# Fitting a helical minibinder to a HEPN domain-containing protein

The site on this HEPN domain-containing protein posed a problem of mixed chemistry. Its helices and loops placed aromatic rings among amides, carboxylates and backbone groups, so a binder had to cover greasy surface without stranding the polar atoms beside it.

Target sequence: MNDDYVKKWIMKAINDINISKHELVQPESEMVTDAICFHCQQSVEKFLKAYLVLKNIDIGKTHNLEFLLELCKKQDLDFGKIDVGNLSFYAVAVRYPDEFYMPSVQEAKECFKIASAVRDFVLRKLELDRDI

Starting binder, 67 residues: MEKLTLTLEQKELLFDVLIEANLARFMALKRKIQAEGSEEGKKEFKEFQEELQASKRALKKLVAKAQ

In silico complex, binder last:
């Protein structure tokens, strides 16, 4: 039961980071860098939620990465190695055009690096819990 | 003295408030660095990041103590 729901979260998380990956190949003058950062944040959120769902932890409706990480750390202290950097700011900022800031290409690449590291970390943790 | 009791939603709200309270300063400093490339702006952003990390640590300790 839980395995199917965990897989749905993982598939959605992979879809988000793949959207960012595909946008990163665009010419820099056309690259939608705030969208890259947003989907990186969404991917990280969903990977952390997938782990918590596997552990039967109530995640509520939270979107906050730092809080999700604290919940994960209660289950496995290795999550203390994860640094989500400034991802939380980009998710909030995209909602407010009056506070417009377009991230640099370098910032978008850093967001993707963070999301990729979280993806690899969480997928490894899910494999270990299922059986090695 | 009673221990602090917070719901899951209240704990999450505290982290959201931390992000939202710092959003305008984050964006202003990023715009300053992007527009000017100034060492002053980079120093200010580093100080902002240090303050933010200290606030995050304090909040994590508070939430960890709450039931």
């Amino acid at each position: 039961m839980n395995d199917d729901y965990v897989k749905k979260w993982i598939m959605k998380a992979i879809n988000d980071i793949n959207i960012s990956k595909h946008e990163l190949v665009q010419p820099e003058s056309e690259m939608v860098t705030d969208a890259i950062c947003f989907h990186c944040q969404q991917s990280v959120e969903k990977f952390l939620k997938a782990y918590l769902v596997l552990k039967n932890i109530d995640i509520g409706k939270t979107h906050n990465l730092e809080f999700l990480l604290e919940l994960c750390k209660k289950q496995d202290l290795d999550f203390g190695k994860i640094d989500v950097g400034n991802l939380s700011f980009y998710a909030v900022a995209v909602r407010y055009p009056d506070e417009f800031y377009m991230p640099s290409v370098q910032e978008a690449k850093e967001c993707f690096k963070i999301a990729s590291a979280v993806r690899d970390f969480v997928l490894r943790k899910l494999e270990l819990d299922r059986d090695i | 003295m009673e221990k602090l009791t917070l719901t899951l939603e209240q704990k999450e709200l505290l982290f959201d408030v931390l992000i939202e309270a710092n959003l305008a300063r984050f964006m202003a400093l990023k715009r300053k660095i992007q527009a000017e490339g100034s060492e002053e702006g980079k120093k200010e952003f580093k100080e902002f990041q240090e303050e933010l990390q200290a606030s995050k640590r304090a909040l994590k300790k508070l939430v960890a103590k709450a039931q």

No binding was measured; every structure and outcome described here came from computational prediction.

The binder's first helix ran from the target's Phe67, past Phe89, to Tyr101, while its second helix met the target's Asn86, Phe89, Glu66 and Glu70. Each mutant was built on the best design so far, the incumbent, and compared with it. All swaps refer to the binder.

## 1. F26I/Q34V

The binder's Phe26 lay against the target's Asn86, Phe89 and Tyr90, while its Gln34 rested on Tyr101 and hydrogen-bonded to the Met102 backbone. Given F26I/Q34V, the mutant was expected to bind far more weakly than the starting design. It could not be placed reliably on the target, so there were no new contacts to read. Losing an aromatic ring and a hydrogen bond together may have undermined this end of the interface.

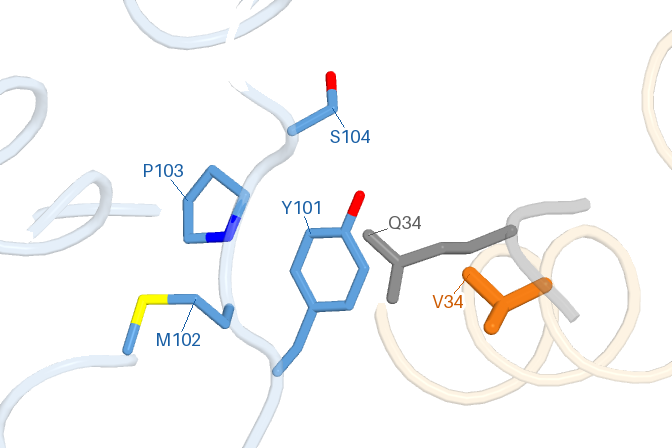
Q34V laid onto the earlier design's pose near target Tyr101, Met102, Pro103 and Ser104, with the old side chain gray, the new one orange and target residues blue. These views use one predicted model apiece and draw its polar contacts as dashes; the text goes by what most predictions agree on, which may be fewer bonds.

## 2. F15M

The binder's Phe15 packed against the target's Glu66 and Phe67 and made a backbone hydrogen bond to Asn64. In silico, F15M lowered affinity. Methionine kept those partners, although the binder's Leu23 slipped off the target's Phe89. A flat, rigid ring probably suited the surface at Phe67 better than a flexible thioether did.

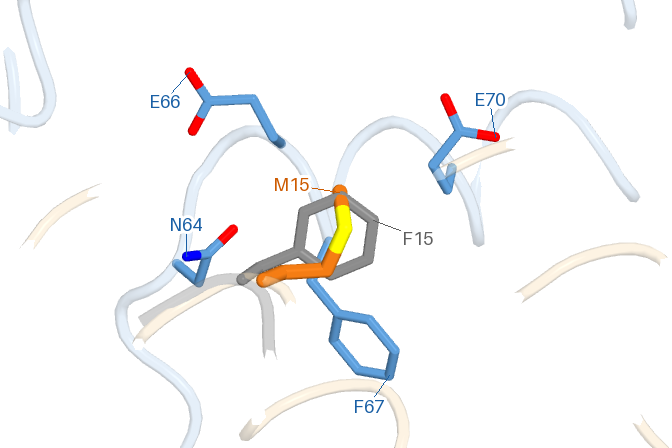
F15M beside target Asn64, Glu66, Phe67 and Glu70.

## 3. D16N/L52F

The binder's Asp16 hydrogen-bonded to the target's Asn64, and its Leu52 touched Phe89. Introducing D16N/L52F raised the predicted affinity, and this mutant became the incumbent. Both new residues kept the old partners, while the binder's Phe48 now reached Phe89 and its Ile19 reached Val92. Extra aromatic packing around Phe89 may have helped, as may removing a negative charge near the target's Glu66, but the two swaps were never separated.

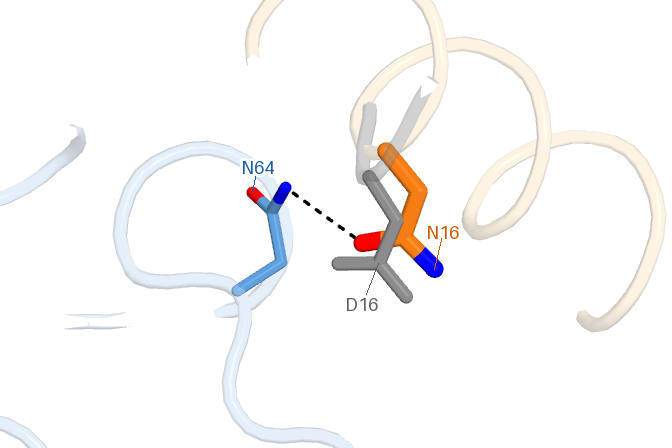
D16N beside target Asn64.

## 4. I19V/Q34S

The binder's Ile19 sat on the target's Ser88, Phe89 and Val92, and its Gln34 still engaged Tyr101 and the Met102 backbone. The I19V/Q34S substitution reduced the modelled affinity. Valine retained the same partners with less bulk, whereas serine made no lasting contact. Serine was presumably too short to reach the loop, though thinner packing at position 19 could also have contributed.

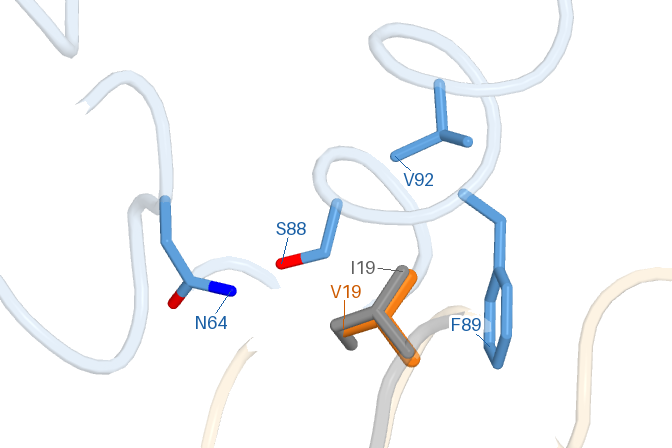
I19V among target Asn64, Ser88, Phe89 and Val92.

## 5. F26Y/K56R

In the incumbent, Phe26 packed against the target's Asn86 and Phe89, and Lys56 formed a salt bridge with the target's Glu66. With F26Y/K56R, the mutant was expected to fall short of the incumbent. Tyrosine added a hydrogen bond to the target's Tyr90, and arginine bridged to Asp83 as well as Glu66. The contacts did not explain the loss, but polar groups must shed water to pair, and these may not have repaid that cost.

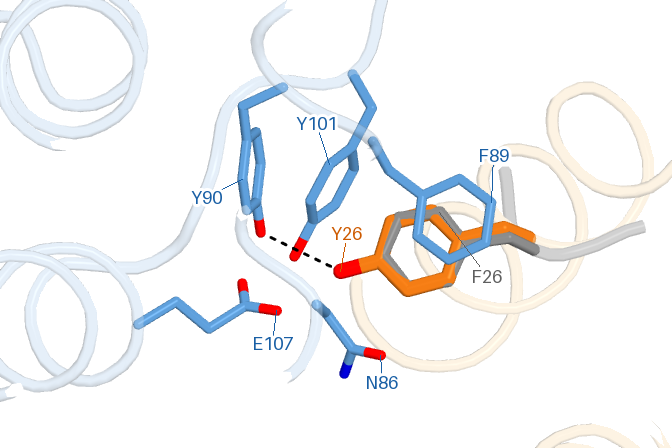
F26Y with target Asn86, Phe89, Tyr90, Tyr101 and Glu107.

## 6. I19N/F26Y

The binder's Ile19 covered the target's Ser88, Phe89 and Val92, and its Phe26 met Asn86 and Phe89. In silico, I19N/F26Y weakened binding. Asn19 gave up that packing for a hydrogen bond to the target's Glu66, while Tyr26 again bonded to Tyr90. The binder also lost the contacts of Leu23 with Ala93 and Phe48 with Phe89, and the salt bridge from Lys60 to Glu70. An amide was probably a poor cover for this largely nonpolar patch, although the tyrosine may have shared the blame.

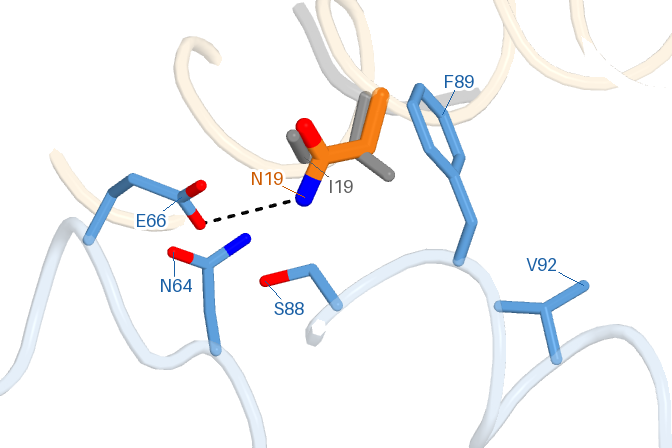
I19N near target Asn64, Glu66, Ser88, Phe89 and Val92.

## 7. E12V/F26Y

The binder's Glu12 hydrogen-bonded to the target's Thr62 and packed against Thr62 and Phe67; its Phe26 lay on Asn86 and Phe89. Introducing E12V/F26Y lowered the computed affinity. Valine preserved the packing but could not make the hydrogen bond, and Tyr26 once more bonded to the target's Tyr90. The binder's Glu20 gained a salt bridge to Arg95, but its Phe48 left Phe89. Either the missing bond to Thr62 or the added hydroxyl could have been responsible.

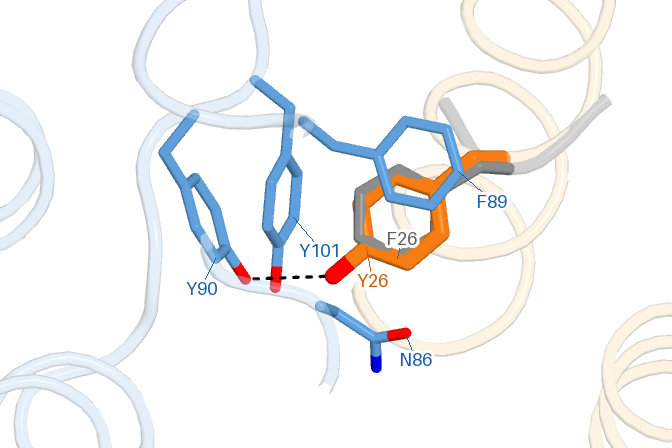
F26Y against target Asn86, Phe89, Tyr90 and Tyr101.

## 8. L23A/F48W

The binder's Leu23 touched the target's Phe89, Ala93 and Tyr96, and its Phe48 also leaned on Phe89. The L23A/F48W substitution enhanced the predicted affinity, and both swaps were carried forward. Ala23 sat against Phe89 and Val92, and Trp48 stayed on Phe89. The binder's Glu20 paired with Arg95 and its Arg31 packed against Glu99, though Ile19 lost Val92. A smaller side chain may have let the first helix settle while the broad indole covered Phe89, but neither swap was tested alone.

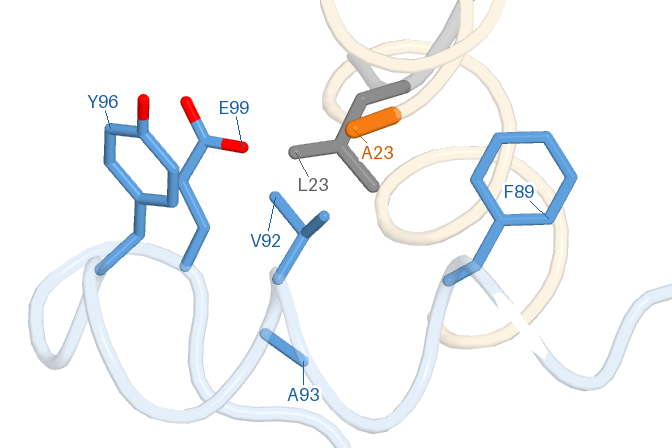
L23A facing target Phe89, Val92, Ala93, Tyr96 and Glu99.

## 9. L8D/K30R

The binder's Leu8 touched the target's Phe67, while its Lys30 lay along Tyr101 and formed a salt bridge with Glu107. Given L8D/K30R, the mutant was expected to bind about as well as the incumbent, which stayed in place. Both replacements kept their partners; the binder's Arg31 gained a salt bridge to Glu99, and its Ala23 lost Val92. That an aspartate was tolerated suggested that position 8, at the rim, depended little on hydrophobic burial.

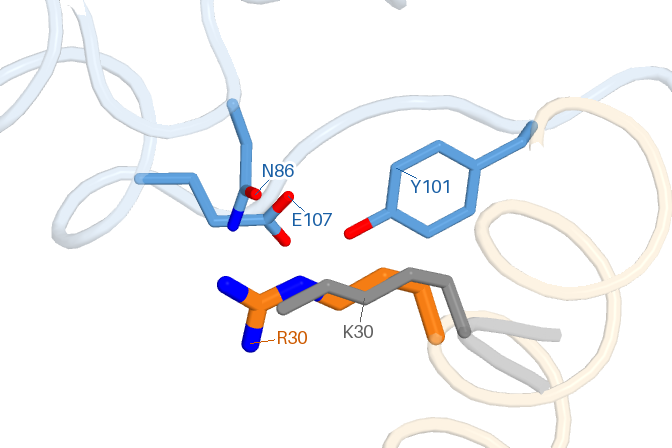
K30R near target Asn86, Tyr101 and Glu107.

## 10. A24R/F45Y

The binder's Ala24 only grazed the target's Glu99, as its Phe45 did Asn86. In silico, A24R/F45Y left affinity essentially unchanged, and neither swap was kept. Arg24 formed a salt bridge with Glu99 and Tyr45 hydrogen-bonded to Asn86. However, the binder's Gln49 lost its own bond to Asn86, and its Lys56 let go of Glu66. The mutant seemed to have traded one set of polar contacts for another.

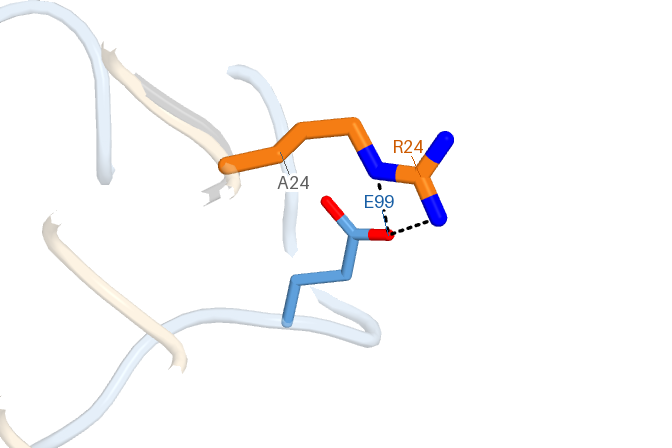
A24R beside target Glu99.

## 11. K65R

Lys65, near the binder's C-terminus, had no persistent contact with the target. Introducing K65R kept the predicted affinity about where it was, and the incumbent stood. Arginine found no partner either, as seemed reasonable for a swap that conserved charge away from the interface.

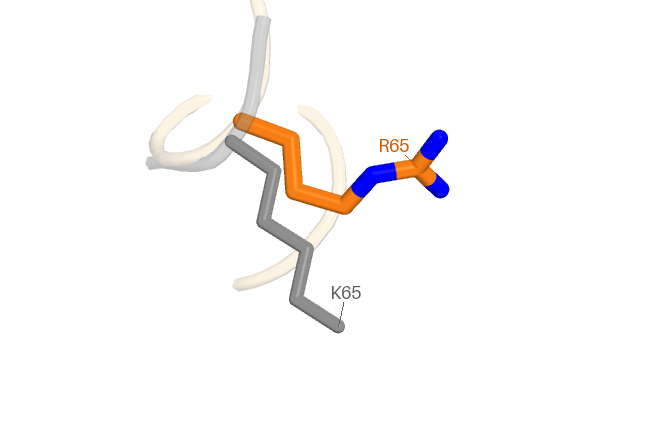
K65R, with no target residue near enough to be drawn.

## 12. E12Q/K30L

The binder's Glu12 hydrogen-bonded to the target's Thr62, and its Lys30 combined packing on Tyr101 with a salt bridge to Glu107. The E12Q/K30L substitution reduced the modelled affinity. Gln12 still touched Thr62 and Phe67 but lacked the hydrogen bond, and Leu30 kept only Tyr101. The bond from the binder's Gln49 to Asn86 also disappeared. Each swap removed a charge that had a partner, so either could have been costly.

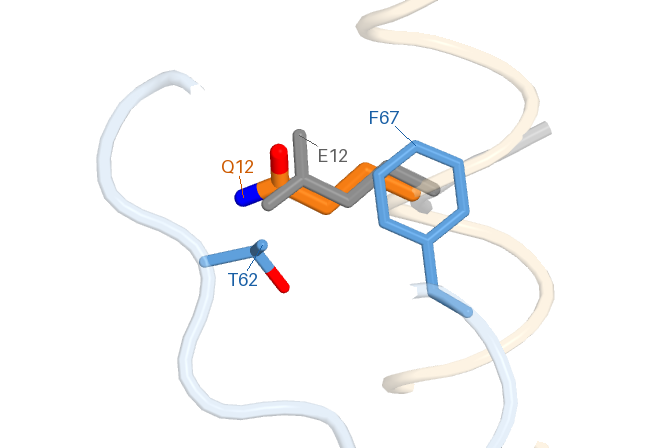
E12Q next to target Thr62 and Phe67.

## 13. F26N/Q34E

The incumbent's Phe26 nestled against the target's Asn86, Phe89 and Tyr90, and its Gln34 hydrogen-bonded to the Met102 backbone. With F26N/Q34E, the mutant was expected to fall far below the incumbent in affinity. As with mutant 1, no trustworthy binding mode emerged. Both had removed the ring at position 26, whereas mutant 4 had shortened Gln34 and still docked. That pointed toward the ring as the larger factor, without isolating it.

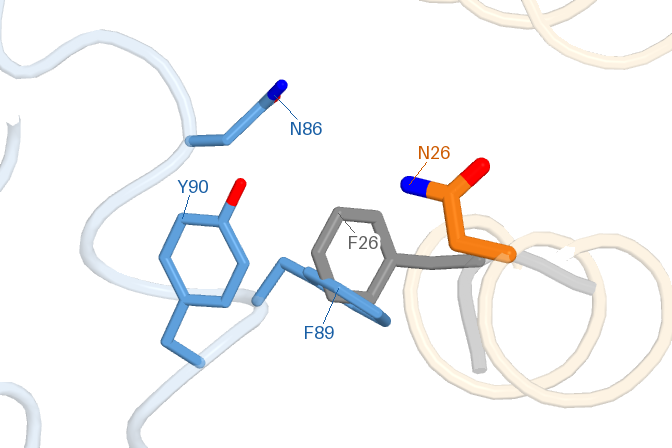
F26N with target Asn86, Phe89 and Tyr90.

## 14. E20R/R31I

The binder's Glu20 paired with the target's Arg95 and hydrogen-bonded to Tyr96. Its Arg31 packed against Glu99 and Tyr101 and bonded to the Glu99 backbone. In silico, E20R/R31I made little difference to affinity, and the incumbent was retained. Arg20 had no stable partner and Ile31 held only Tyr101, while the binder's Trp48 gained contact with Asn86. The lost polar interactions may have been worth little in water, or their loss may have been offset.

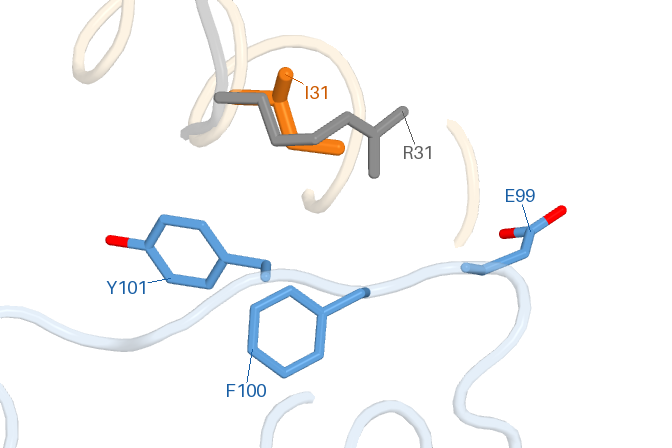
R31I near target Glu99, Phe100 and Tyr101.

## 15. K30R

The binder's Lys30, changed alone this time, packed against the target's Tyr101 and Glu107 and formed a salt bridge with the latter. Introducing K30R left the computed affinity much the same, so lysine stayed. Arginine reproduced these contacts, suggesting that either long cation would serve. This also implied that L8D had been roughly neutral in mutant 9.

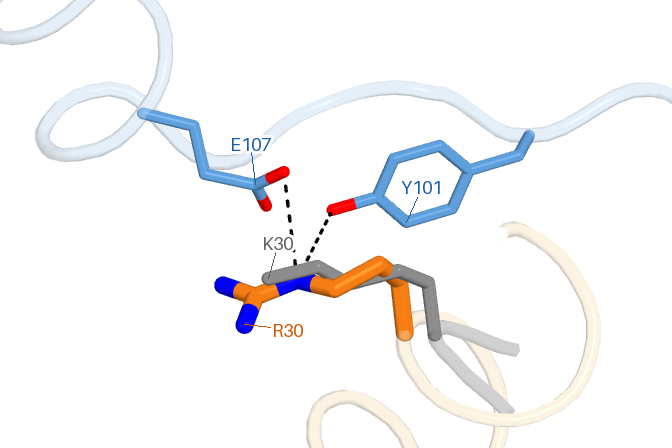
K30R with target Tyr101 and Glu107.

## 16. F45Q/Q49F

The binder's Phe45 skimmed the target's Asn86, to which its Gln49 made a hydrogen bond. The F45Q/Q49F substitution reduced the predicted affinity. Gln45 made no regular contact, Phe49 merely packed against Asn86, and the salt bridge from the binder's Glu20 to Arg95 was lost. Asn86 probably needed a polar partner, which Tyr45 had supplied in mutant 10 but neither new residue supplied here.

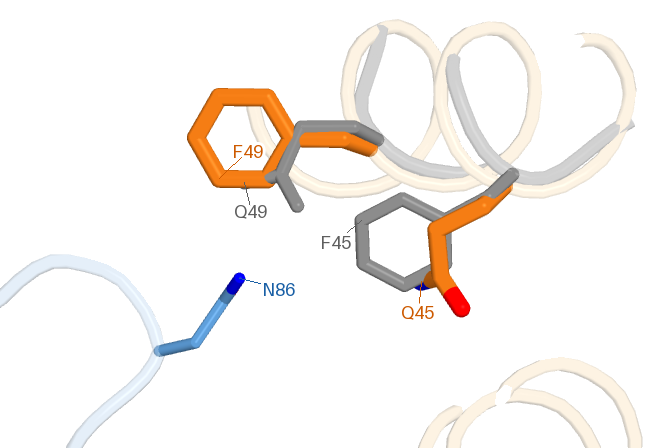
Q49F and F45Q around target Asn86.

## 17. Q49N

The binder's Gln49, hydrogen-bonded to the target's Asn86, was shortened by a methylene. Given Q49N, the mutant was expected to surpass the incumbent in binding, and it took over. Asn49 kept the bond, and the binder's Gln53 now also bonded to Asn86. Its Phe26 reached Tyr101 and its Ile19 reached Glu66, although Lys60 lost a salt bridge to Glu66. The gain belonged to this single swap, perhaps because the shorter amide allowed a closer approach and left room for Gln53.

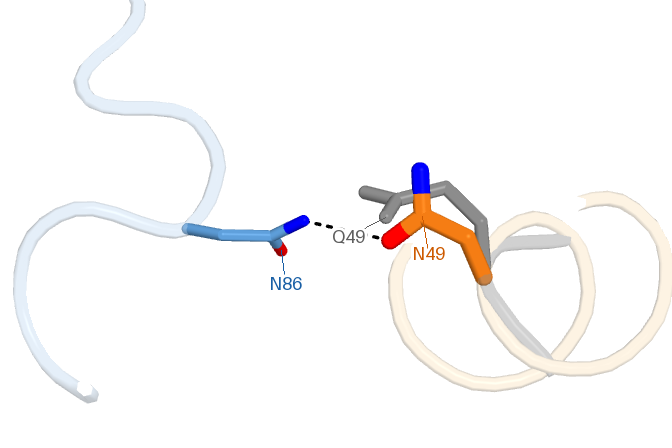
Q49N beside target Asn86.

## 18. F26Y/N49S

The binder's Phe26 now touched the target's Asn86, Phe89, Tyr90 and Tyr101, and its Asn49 bonded to Asn86. In silico, F26Y/N49S lowered affinity. Tyr26 hydrogen-bonded to Tyr90 but no longer packed against it or Tyr101. Ser49 lost touch with the target, and the bond from the binder's Gln53 to Asn86 went too. Serine was probably too short to support that network, and the tyrosine may have added to the loss.

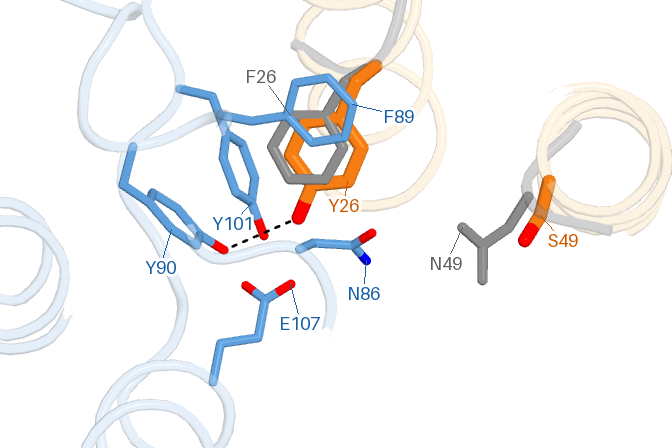
F26Y and N49S with target Asn86, Phe89, Tyr90, Tyr101 and Glu107.

## The best design

Mutant 17 finished as the best design, carrying D16N/L23A/F48W/Q49N/L52F. Its interface was modelled with confidence, and it was predicted to bind far better than the starting design.

Final sequence: MEKLTLTLEQKELLFNVLIEANAARFMALKRKIQAEGSEEGKKEFKEWNEEFQASKRALKKLVAKAQ

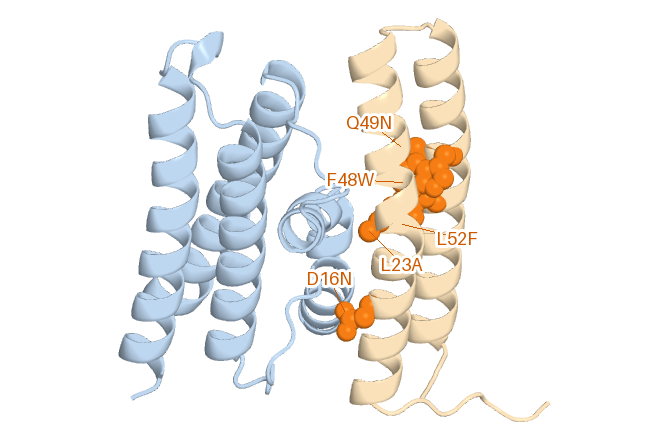
The whole final complex, with the target pale blue, the binder pale orange and the side chains that differ from the start as orange spheres.

## What the target wanted

The predictions favored a nonpolar enclosure for the target's Phe89, built around the binder's Ile19, Phe26, Trp48 and Phe52, with a small alanine at position 23. The gains there came from paired swaps, so individual shares remained uncertain. Phenylalanine was also preferred to methionine at binder position 15, against the target's Phe67.

Around that core, the predictions favored polar side chains of the right reach. The clearest case was the binder's Asn49, which held the target's Asn86 together with Gln53. The best design also paired binder Asn16 with target Asn64, Glu12 with Thr62, Gln34 with the Met102 backbone and Lys56 with Glu66. Lysine or arginine served at binder position 30, facing Glu107, while positions 8, 20, 24, 31 and 65 appeared tolerant in the combinations tried.

The predictions argued most strongly against removing the ring at binder position 26, although Gln34 changed alongside it both times. Tyrosine there, always paired with another swap, accompanied weaker predicted binding despite its extra hydrogen bond. Shrinking Ile19 or making it polar, replacing Glu12, and leaving the target's Asn86 without a hydrogen-bonding partner also looked best avoided.